# Supplementary Note: Substitutions in a Three-Helix Minibinder against a Saprospira Peroxiredoxin-Family Protein

## Starting design

The target is the alkyl hydroperoxide reductase/thiol specific antioxidant/Mal allergen protein from Saprospira, of which the sequence shown may be a single domain. The binder is a 72-residue minibinder. Structures and outcomes alike are computed from modelled interfaces; none is an experimental measurement.

Target sequence: MQVDPEILEAIYTQKDENLLELSQKQPVLLIFLRHFGCTFCKQTMSDLSKVRAEIEGQGILPIIIHMAQEELATKRLSNFKLPDIGHVSDPDLSLYAYFGLKKGTFSQLYGLKVFVGGMKALAEGFSLPSISKEYGNISQMPGVFILEAGEIKLAFIHSFAAERADYLKIIAEYLALEEK

Starting design: GQEEIDAAAREIERLIEEIFRVAGLTRESIENAHQARTATLIAKRNGDLDRLQEIVEQQKRYLAEVKRRAAQ

A model of the two together, with the target as the first chain:
């Protein structure tokens, strides 16, 4: 799927790097977060921090899209051992909508799978959810995309809020497609 | 129509530039400009005048805030 290059060229990370140029230099792993107060976003950041070096070592650039102000996000990501990771602030959800990410249904946000996932996150030591306007919209669903030279090559759209993305599996799937 | 879409997009850019004049080129004002410009391009592509007017009002509110800070 092709994304409008004018739109991609207007998207800048906190490092003042535009997304079109970044995706032309190497494949970009775009990670759209739920709000920063979400236990599952904390799991996402923790999971990403553990595999970041392997992702980058395969020539893939992780970039985080989030709903918070840039300064808050920089502090949060650093606290989750993701220092200097590229990120893009989208508090009005324009990019989420453009990439086709929806507000969650009641089941996707509060269903049994989310309850079980929340219990698992608590057992792993992640904190209960907190709510602040600074953290973003609580109903927005996350997503993961691989962007290469302005084209979405692969998408992983979460089925429910607690679903964990397997970033190395997503990358392996992308690399298998590129061998054709 | 298209004339109204183009007028809203021009007003958004005018507001962004005025915010730069009042607040300067800070991380916050630069972040605002990137977000507003991106949202404007998406709304123009969609022909979404209601969305463009929301962005106009958002930029007006932000401009009022930066003026208030400058007056302190």
């Amino acid at each position: 799927m092709q994304v409008d290059p004018e739109i991609l060229e207007a998207i800048y990370t906190q490092k003042d790097e535009n997304l079109l140029e970044l995706s032309q230099k190497q494949p970009v792993l775009l990670i759209f977060l739920r709000h920063f107060g979400c236990t599952f976003c904390k799991q996402t950041m923790s999971d990403l921090s553990k595999v970041r070096a392997e992702i980058e070592g395969q020539g893939i650039l992780p970039i985080i899209i989030h709903m918070a102000q840039e300064e808050l996000a920089t502090k949060r990501l650093s606290n989750f051992k993701l220092p200097d990771i590229g990120h893009v602030s989208d508090p009005d959800l324009s990019l989420y909508a453009y990439f086709g990410l929806k507000k969650g249904t009641f089941s996707q946000l509060y269903g049994l799978k989310v309850f079980v996932g929340g219990m698992k996150a608590l057992a792993e030591g992640f904190s209960l959810p907190s709510i602040s306007k600074e953290y973003g919209n609580i109903s927005q669903m996350p997503g993961v995309f691989i962007l290469e030279a302005g084209e979405i090559k692969l998408a992983f759209i979460h089925s429910f809020a607690a679903e964990r993305a397997d970033y190395l599996k997503i990358i392996a799937e992308y690399l298998a497609l590129e061998e054709k | 129509g298209q004339e109204e879409i183009d007028a809203a997009a021009r007003e958004i850019e005018r507001l962004i530039e005025e915010i730069f004049r009042v607040a300067g080129l800070t991380r916050e004002s630069i972040e605002n400009a990137h977000q507003a410009r991106t949202a404007t391009l998406i709304a123009k592509r969609n022909g979404d005048l209601d969305r463009l007017q929301e962005i106009v009002e958002q930029q007006k509110r932000y401009l009022a805030e930066v003026k208030r800070r400058a007056a302190q």

In the model, the binder lies against the target mainly through its helix 2. Arg27 hydrogen-bonds to the backbone of target Gln14 and forms salt bridges with Asp16 and Glu70. Glu31 hydrogen-bonds to Ser89 and to the backbone of Glu70, although its charge matches that of the Glu70 side chain. His34 packs against Tyr12, Gln35 reaches Ser89 and Pro91, and Thr38 hydrogen-bonds to the backbone of Ala10. Leu41 covers Glu6 and Ile7, Ile42 sits among Ile7, Ser94 and Tyr98, and Arg45 lies against Asp4. From helix 3, Arg51 pairs with Asp92 and hydrogen-bonds to Ser94.

Each trial modifies the template, meaning the best design so far. Substitutions enter the template only when the calculation favors them over it; otherwise it stays as it was.

## Trial 1: Q58S

Q58S, on helix 3, is predicted to weaken binding greatly. Gln58 has no lasting contact with the target in the template, and the variant yields no reliable placement against the target. The contacts therefore do not explain the size of the loss.

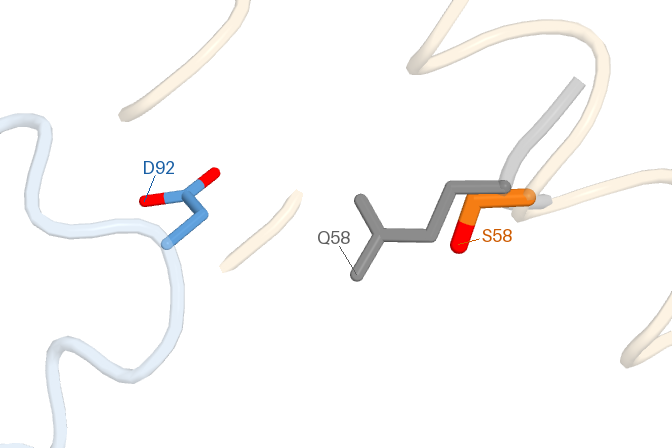
Close-up of Q58S with target residue Asp92; the old side chain is gray, the new one orange and the target blue. Here and below, any dashes link polar atoms that lie close in one sampled model; the text counts only contacts that most of the models share.

## Trial 2: E31D + A39R

The pair E31D + A39R is strongly disfavored by the calculation. Glu31 hydrogen-bonds to Ser89 and the Glu70 backbone, while Ala39 only grazes Asp92 and Ser94. The model cannot place the variant dependably, so its new contacts are unknown. Asp31 keeps the charge on a shorter side chain, which may reach these partners less well, but the share due to each substitution is unresolved.

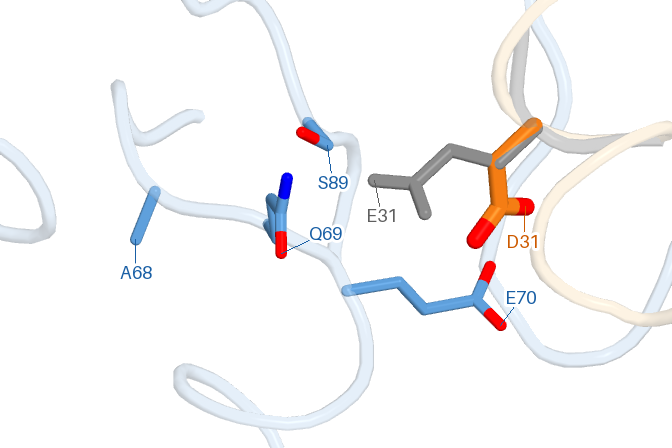
Close-up of E31D, laid onto the earlier design's pose, with target residues Ala68, Gln69, Glu70 and Ser89.

## Trial 3: A39R + L41I

For A39R + L41I, predicted affinity is far lower than for the template. Leu41 packs against target Glu6 and Ile7, and Ala39 makes only slight contact with Asp92 and Ser94. No trustworthy interface emerges for the variant. Isoleucine is as greasy as leucine but differently shaped, so a poorer fit at position 41 is possible; the bulk of Arg39 could equally be responsible.

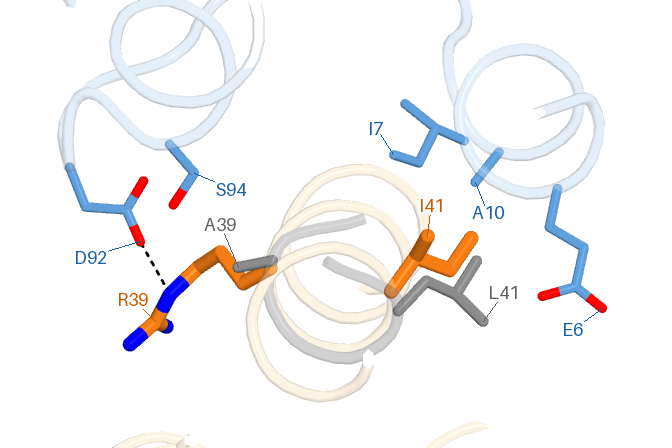
Close-up of L41I and A39R with target residues Glu6, Ile7, Ala10, Asp92 and Ser94.

## Trial 4: A39E + R45L

Predicted affinity falls steeply with A39E + R45L. In the template, Arg45 lies against Asp4 and small Ala39 sits near Asp92 and Ser94. The variant's position on the target is uncertain. One plausible reason is charge: Leu45 cannot complement Asp4, and Glu39 brings a negative charge towards Asp92. The two effects cannot be separated here.

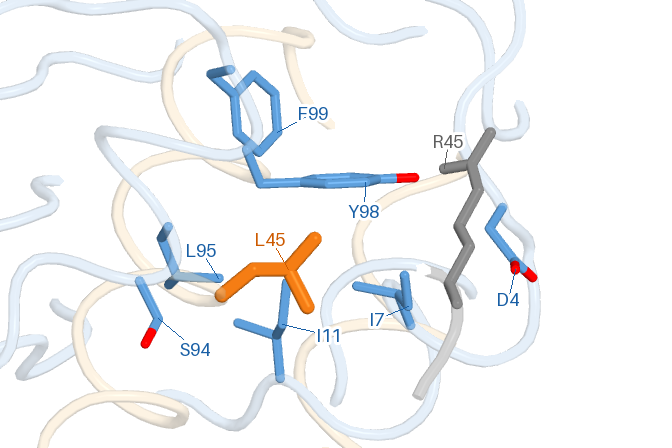
Close-up of R45L, laid onto the earlier design's pose, with target residues including Asp4, Ile7, Leu95 and Tyr98.

## Trial 5: H34F + I42H

H34F + I42H is predicted to weaken binding by a wide margin. His34 packs against Tyr12, and Ile42 fills a space between Ile7, Ser94 and Tyr98. The calculation finds no dependable arrangement for the new side chains. Polar His42 probably suits the neighborhood of Ile7 less well than isoleucine does, though the pair does not show how Phe34 would fare alone.

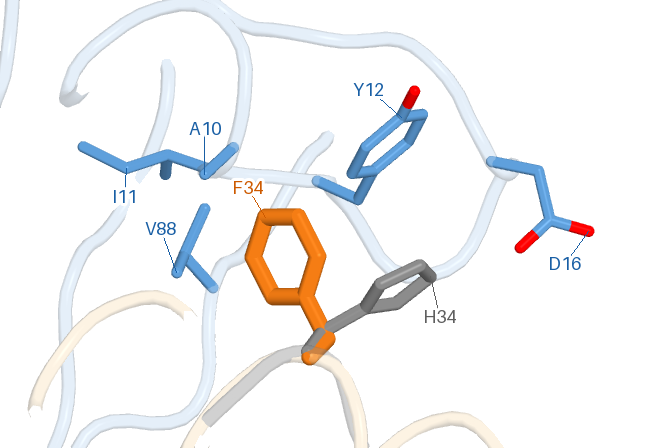
Close-up of H34F, laid onto the earlier design's pose, with target residues Ala10, Ile11, Tyr12, Asp16 and Val88.

## Trial 6: T38V

On its own, T38V is heavily disfavored by the calculation. The Thr38 side chain hydrogen-bonds to the backbone of Ala10, a bond that valine cannot make. Losing it may contribute to the fall, but the variant's pose is too uncertain to show what Val38 touches instead.

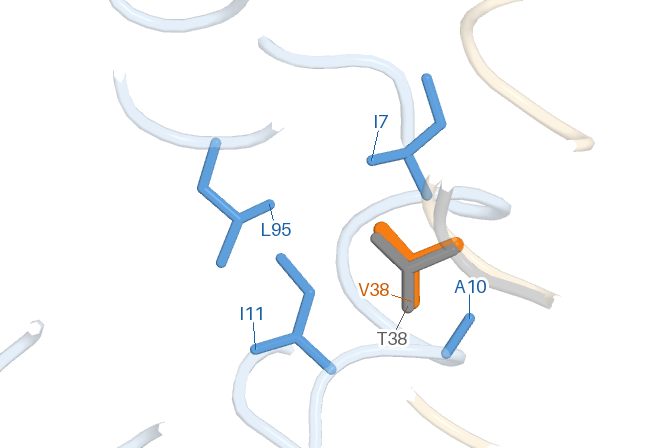
Close-up of T38V, laid onto the earlier design's pose, with target residues Ile7, Ala10, Ile11 and Leu95.

## Trial 7: R27Y + H34Y

With R27Y + H34Y, predicted affinity is much lower. Arg27 serves Gln14, Asp16 and Glu70 at once, while His34 packs against Tyr12. The modelled complex is not well defined after the change. Tyrosine carries no positive charge to pair with Asp16 and Glu70, a likely cost at position 27; the effect of Tyr34 remains hidden within the pair.

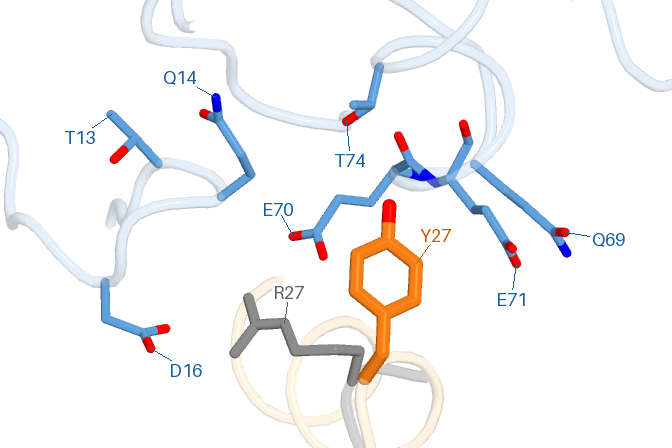
Close-up of R27Y, laid onto the earlier design's pose, with target residues including Gln14, Asp16 and Glu70.

## Trial 8: I42F

I42F is predicted to weaken binding severely. Ile42 packs against Ile7, Ser94 and Tyr98. Phenylalanine stays nonpolar but is larger, so the space may be too tight for it. That remains an inference, since the variant has no settled pose from which to read contacts.

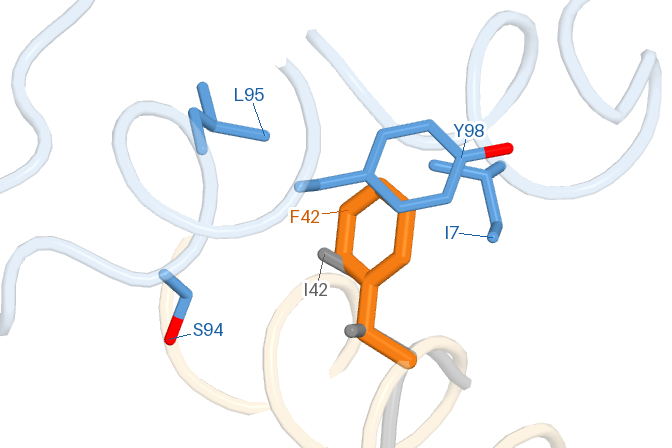
Close-up of I42F, laid onto the earlier design's pose, with target residues Ile7, Ser94, Leu95 and Tyr98.

## Trial 9: L41F

The calculation strongly disfavors L41F. Leu41 rests on Ile7 and on Glu6, and the variant cannot be positioned with any assurance. As the only substitution, L41F can be blamed directly; the bulk of the aromatic ring is a possible cause.

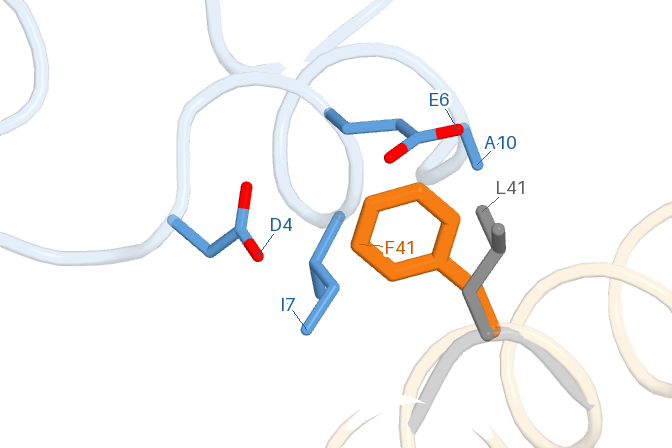
Close-up of L41F, laid onto the earlier design's pose, with target residues Asp4, Glu6, Ile7 and Ala10.

## Trial 10: R51S

Predicted affinity drops sharply with R51S. Arg51, on helix 3, forms a salt bridge with Asp92 and a hydrogen bond to Ser94. Serine is short and uncharged, so the salt bridge cannot survive, which probably accounts for part of the loss. What Ser51 does instead is unclear, because the predicted complex is unreliable.

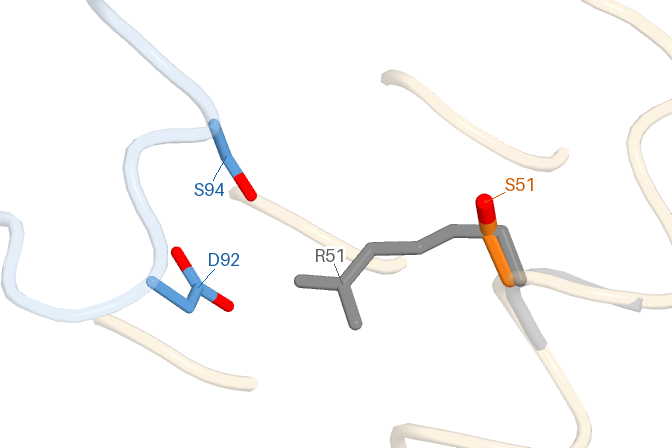
Close-up of R51S, laid onto the earlier design's pose, with target residues Asp92 and Ser94.

## Trial 11: R27A

R27A is predicted to weaken binding substantially. It removes the side chain that bridges to Asp16 and Glu70 and hydrogen-bonds to the Gln14 backbone, and no convincing pose replaces the old one. Alanine offers neither charge nor reach, which fits the outcome and suggests that Arg27 matters in its own right.

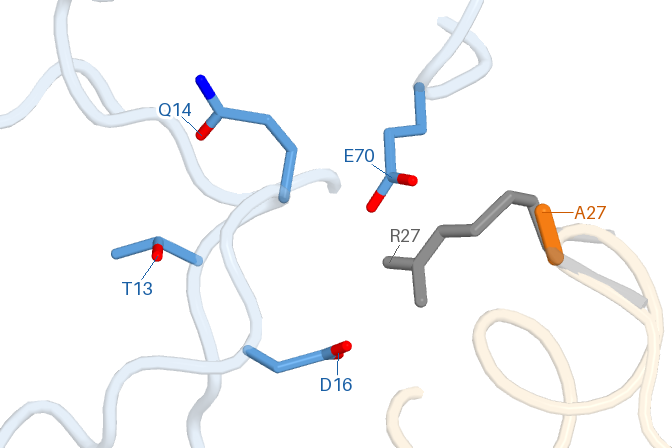
Close-up of R27A with target residues Thr13, Gln14, Asp16 and Glu70.

## Trial 12: H34R

H34R is predicted to strengthen binding greatly, and Arg34 enters the template. His34 packs against Tyr12; Arg34 keeps that contact and adds a salt bridge with Asp16. The added charge pairing is the likeliest source of the gain, as this is the only substitution made.

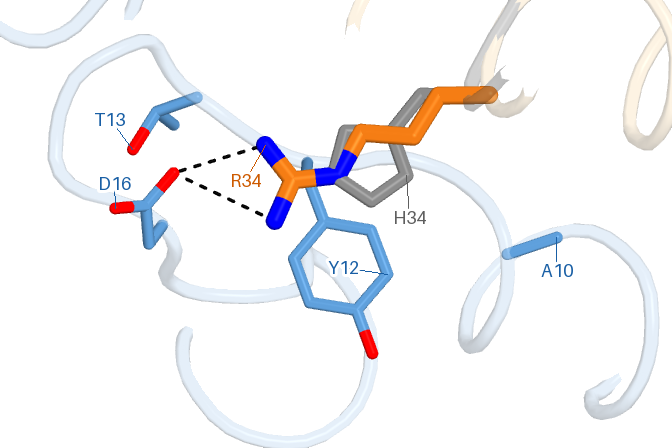
Close-up of H34R with target residues Ala10, Tyr12, Thr13 and Asp16.

## Trial 13: I42V

I42V, tested alongside Arg34, lowers predicted affinity, though less drastically than I42F did in the earlier template. Val42 still packs against Ser94 and Tyr98 but no longer touches Ile7. Elsewhere, Thr38 gives up its hydrogen bond to the Ala10 backbone and packs against Leu95, while Arg51 loses its hydrogen bond to Ser94. The smaller side chain probably fills the space less completely.

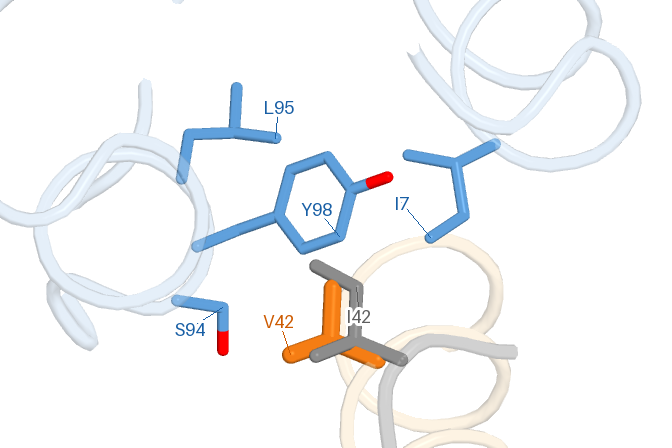
Close-up of I42V with target residues Ile7, Ser94, Leu95 and Tyr98.

## Trial 14: E31V + T38V

Together, E31V + T38V are favored by the calculation: predicted affinity is plainly higher, and both valines join the template. Glu31 gives up its hydrogen bonds to Ser89 and the Glu70 backbone, and Val31 only lightly meets Glu70. Val38 trades the hydrogen bond to the Ala10 backbone for packing against Ala10, Ile11 and Leu95. Relief of the like charges at Glu31 and Glu70 may help, as may the new nonpolar packing. T38V fared badly alone in the starting design, but that background had both Glu31 and His34, so neither valine can be credited separately.

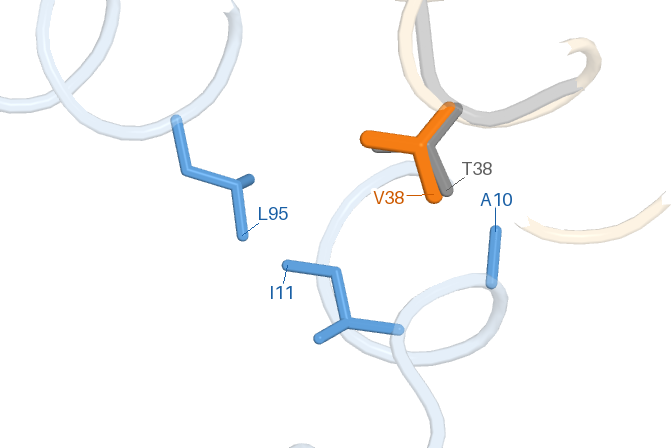
Close-up of T38V with target residues Ala10, Ile11 and Leu95.

## Trial 15: L41Y + R45Y

L41Y + R45Y is predicted to weaken binding greatly. In the current template, Leu41 packs against Glu6 and Ile7, and Arg45 forms a salt bridge with Asp4. The double variant gives no interpretable interface. Tyr45 lacks the positive charge that pairs with Asp4, a probable cost, but Tyr41 may contribute as well.

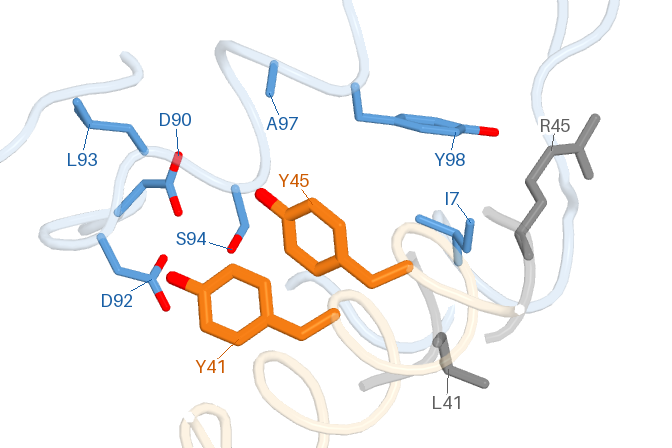
Close-up of L41Y and R45Y, laid onto the earlier design's pose, with target residues including Ile7, Asp92, Ser94 and Tyr98.

## Final design

The best design overall is the template from trial 14, which carries E31V, H34R and T38V. Its predicted affinity is far higher than that of the starting design, and its modelled interface is well defined.

Final design: GQEEIDAAAREIERLIEEIFRVAGLTRESIVNARQARVATLIAKRNGDLDRLQEIVEQQKRYLAEVKRRAAQ

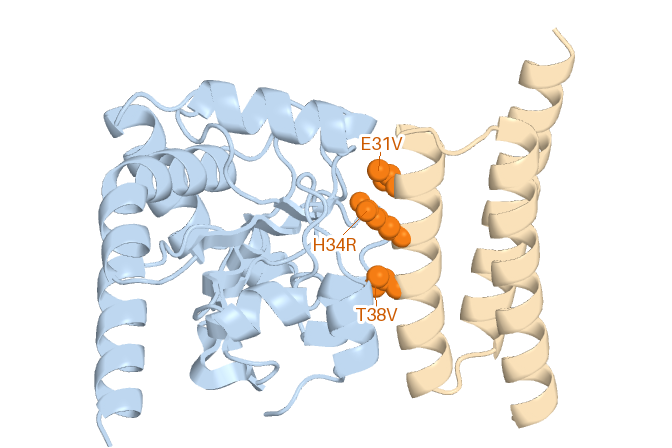
The whole final complex, with the target in pale blue, the binder in pale orange and the side chains that differ from the start as orange spheres.

## What this target wants from a binder

The predictions favor positive charge facing the target's acidic residues. Arg27 meets Asp16 and Glu70, Arg34 meets Asp16 while packing on Tyr12, Arg45 meets Asp4, and Arg51 meets Asp92. Replacing Arg27 or Arg51 alone with a small, uncharged residue is costly in the calculation. Arg45 has been replaced only in pairs, so its own weight is less certain.

Between these charges, the predictions favor nonpolar side chains of a particular size. Isoleucine is the best residue tried at position 42: valine is disfavored, phenylalanine more so, and histidine fails as part of a pair. Leucine is likewise the best at position 41, where phenylalanine fails alone and isoleucine and tyrosine fail in pairs. Valine at position 38 is favored alongside Val31 and Arg34, but not by itself in the starting design, so its benefit appears to depend on context.

The calculation advises against uncharged replacements for Arg27 and Arg51, and against resizing Ile42. A negative charge beside Glu70 is best treated with caution, since replacing Glu31 is favored only together with T38V. Larger charged residues at position 39 appear only in losing pairs, leaving that position unresolved. Gln58 is best kept, although its contacts do not show why.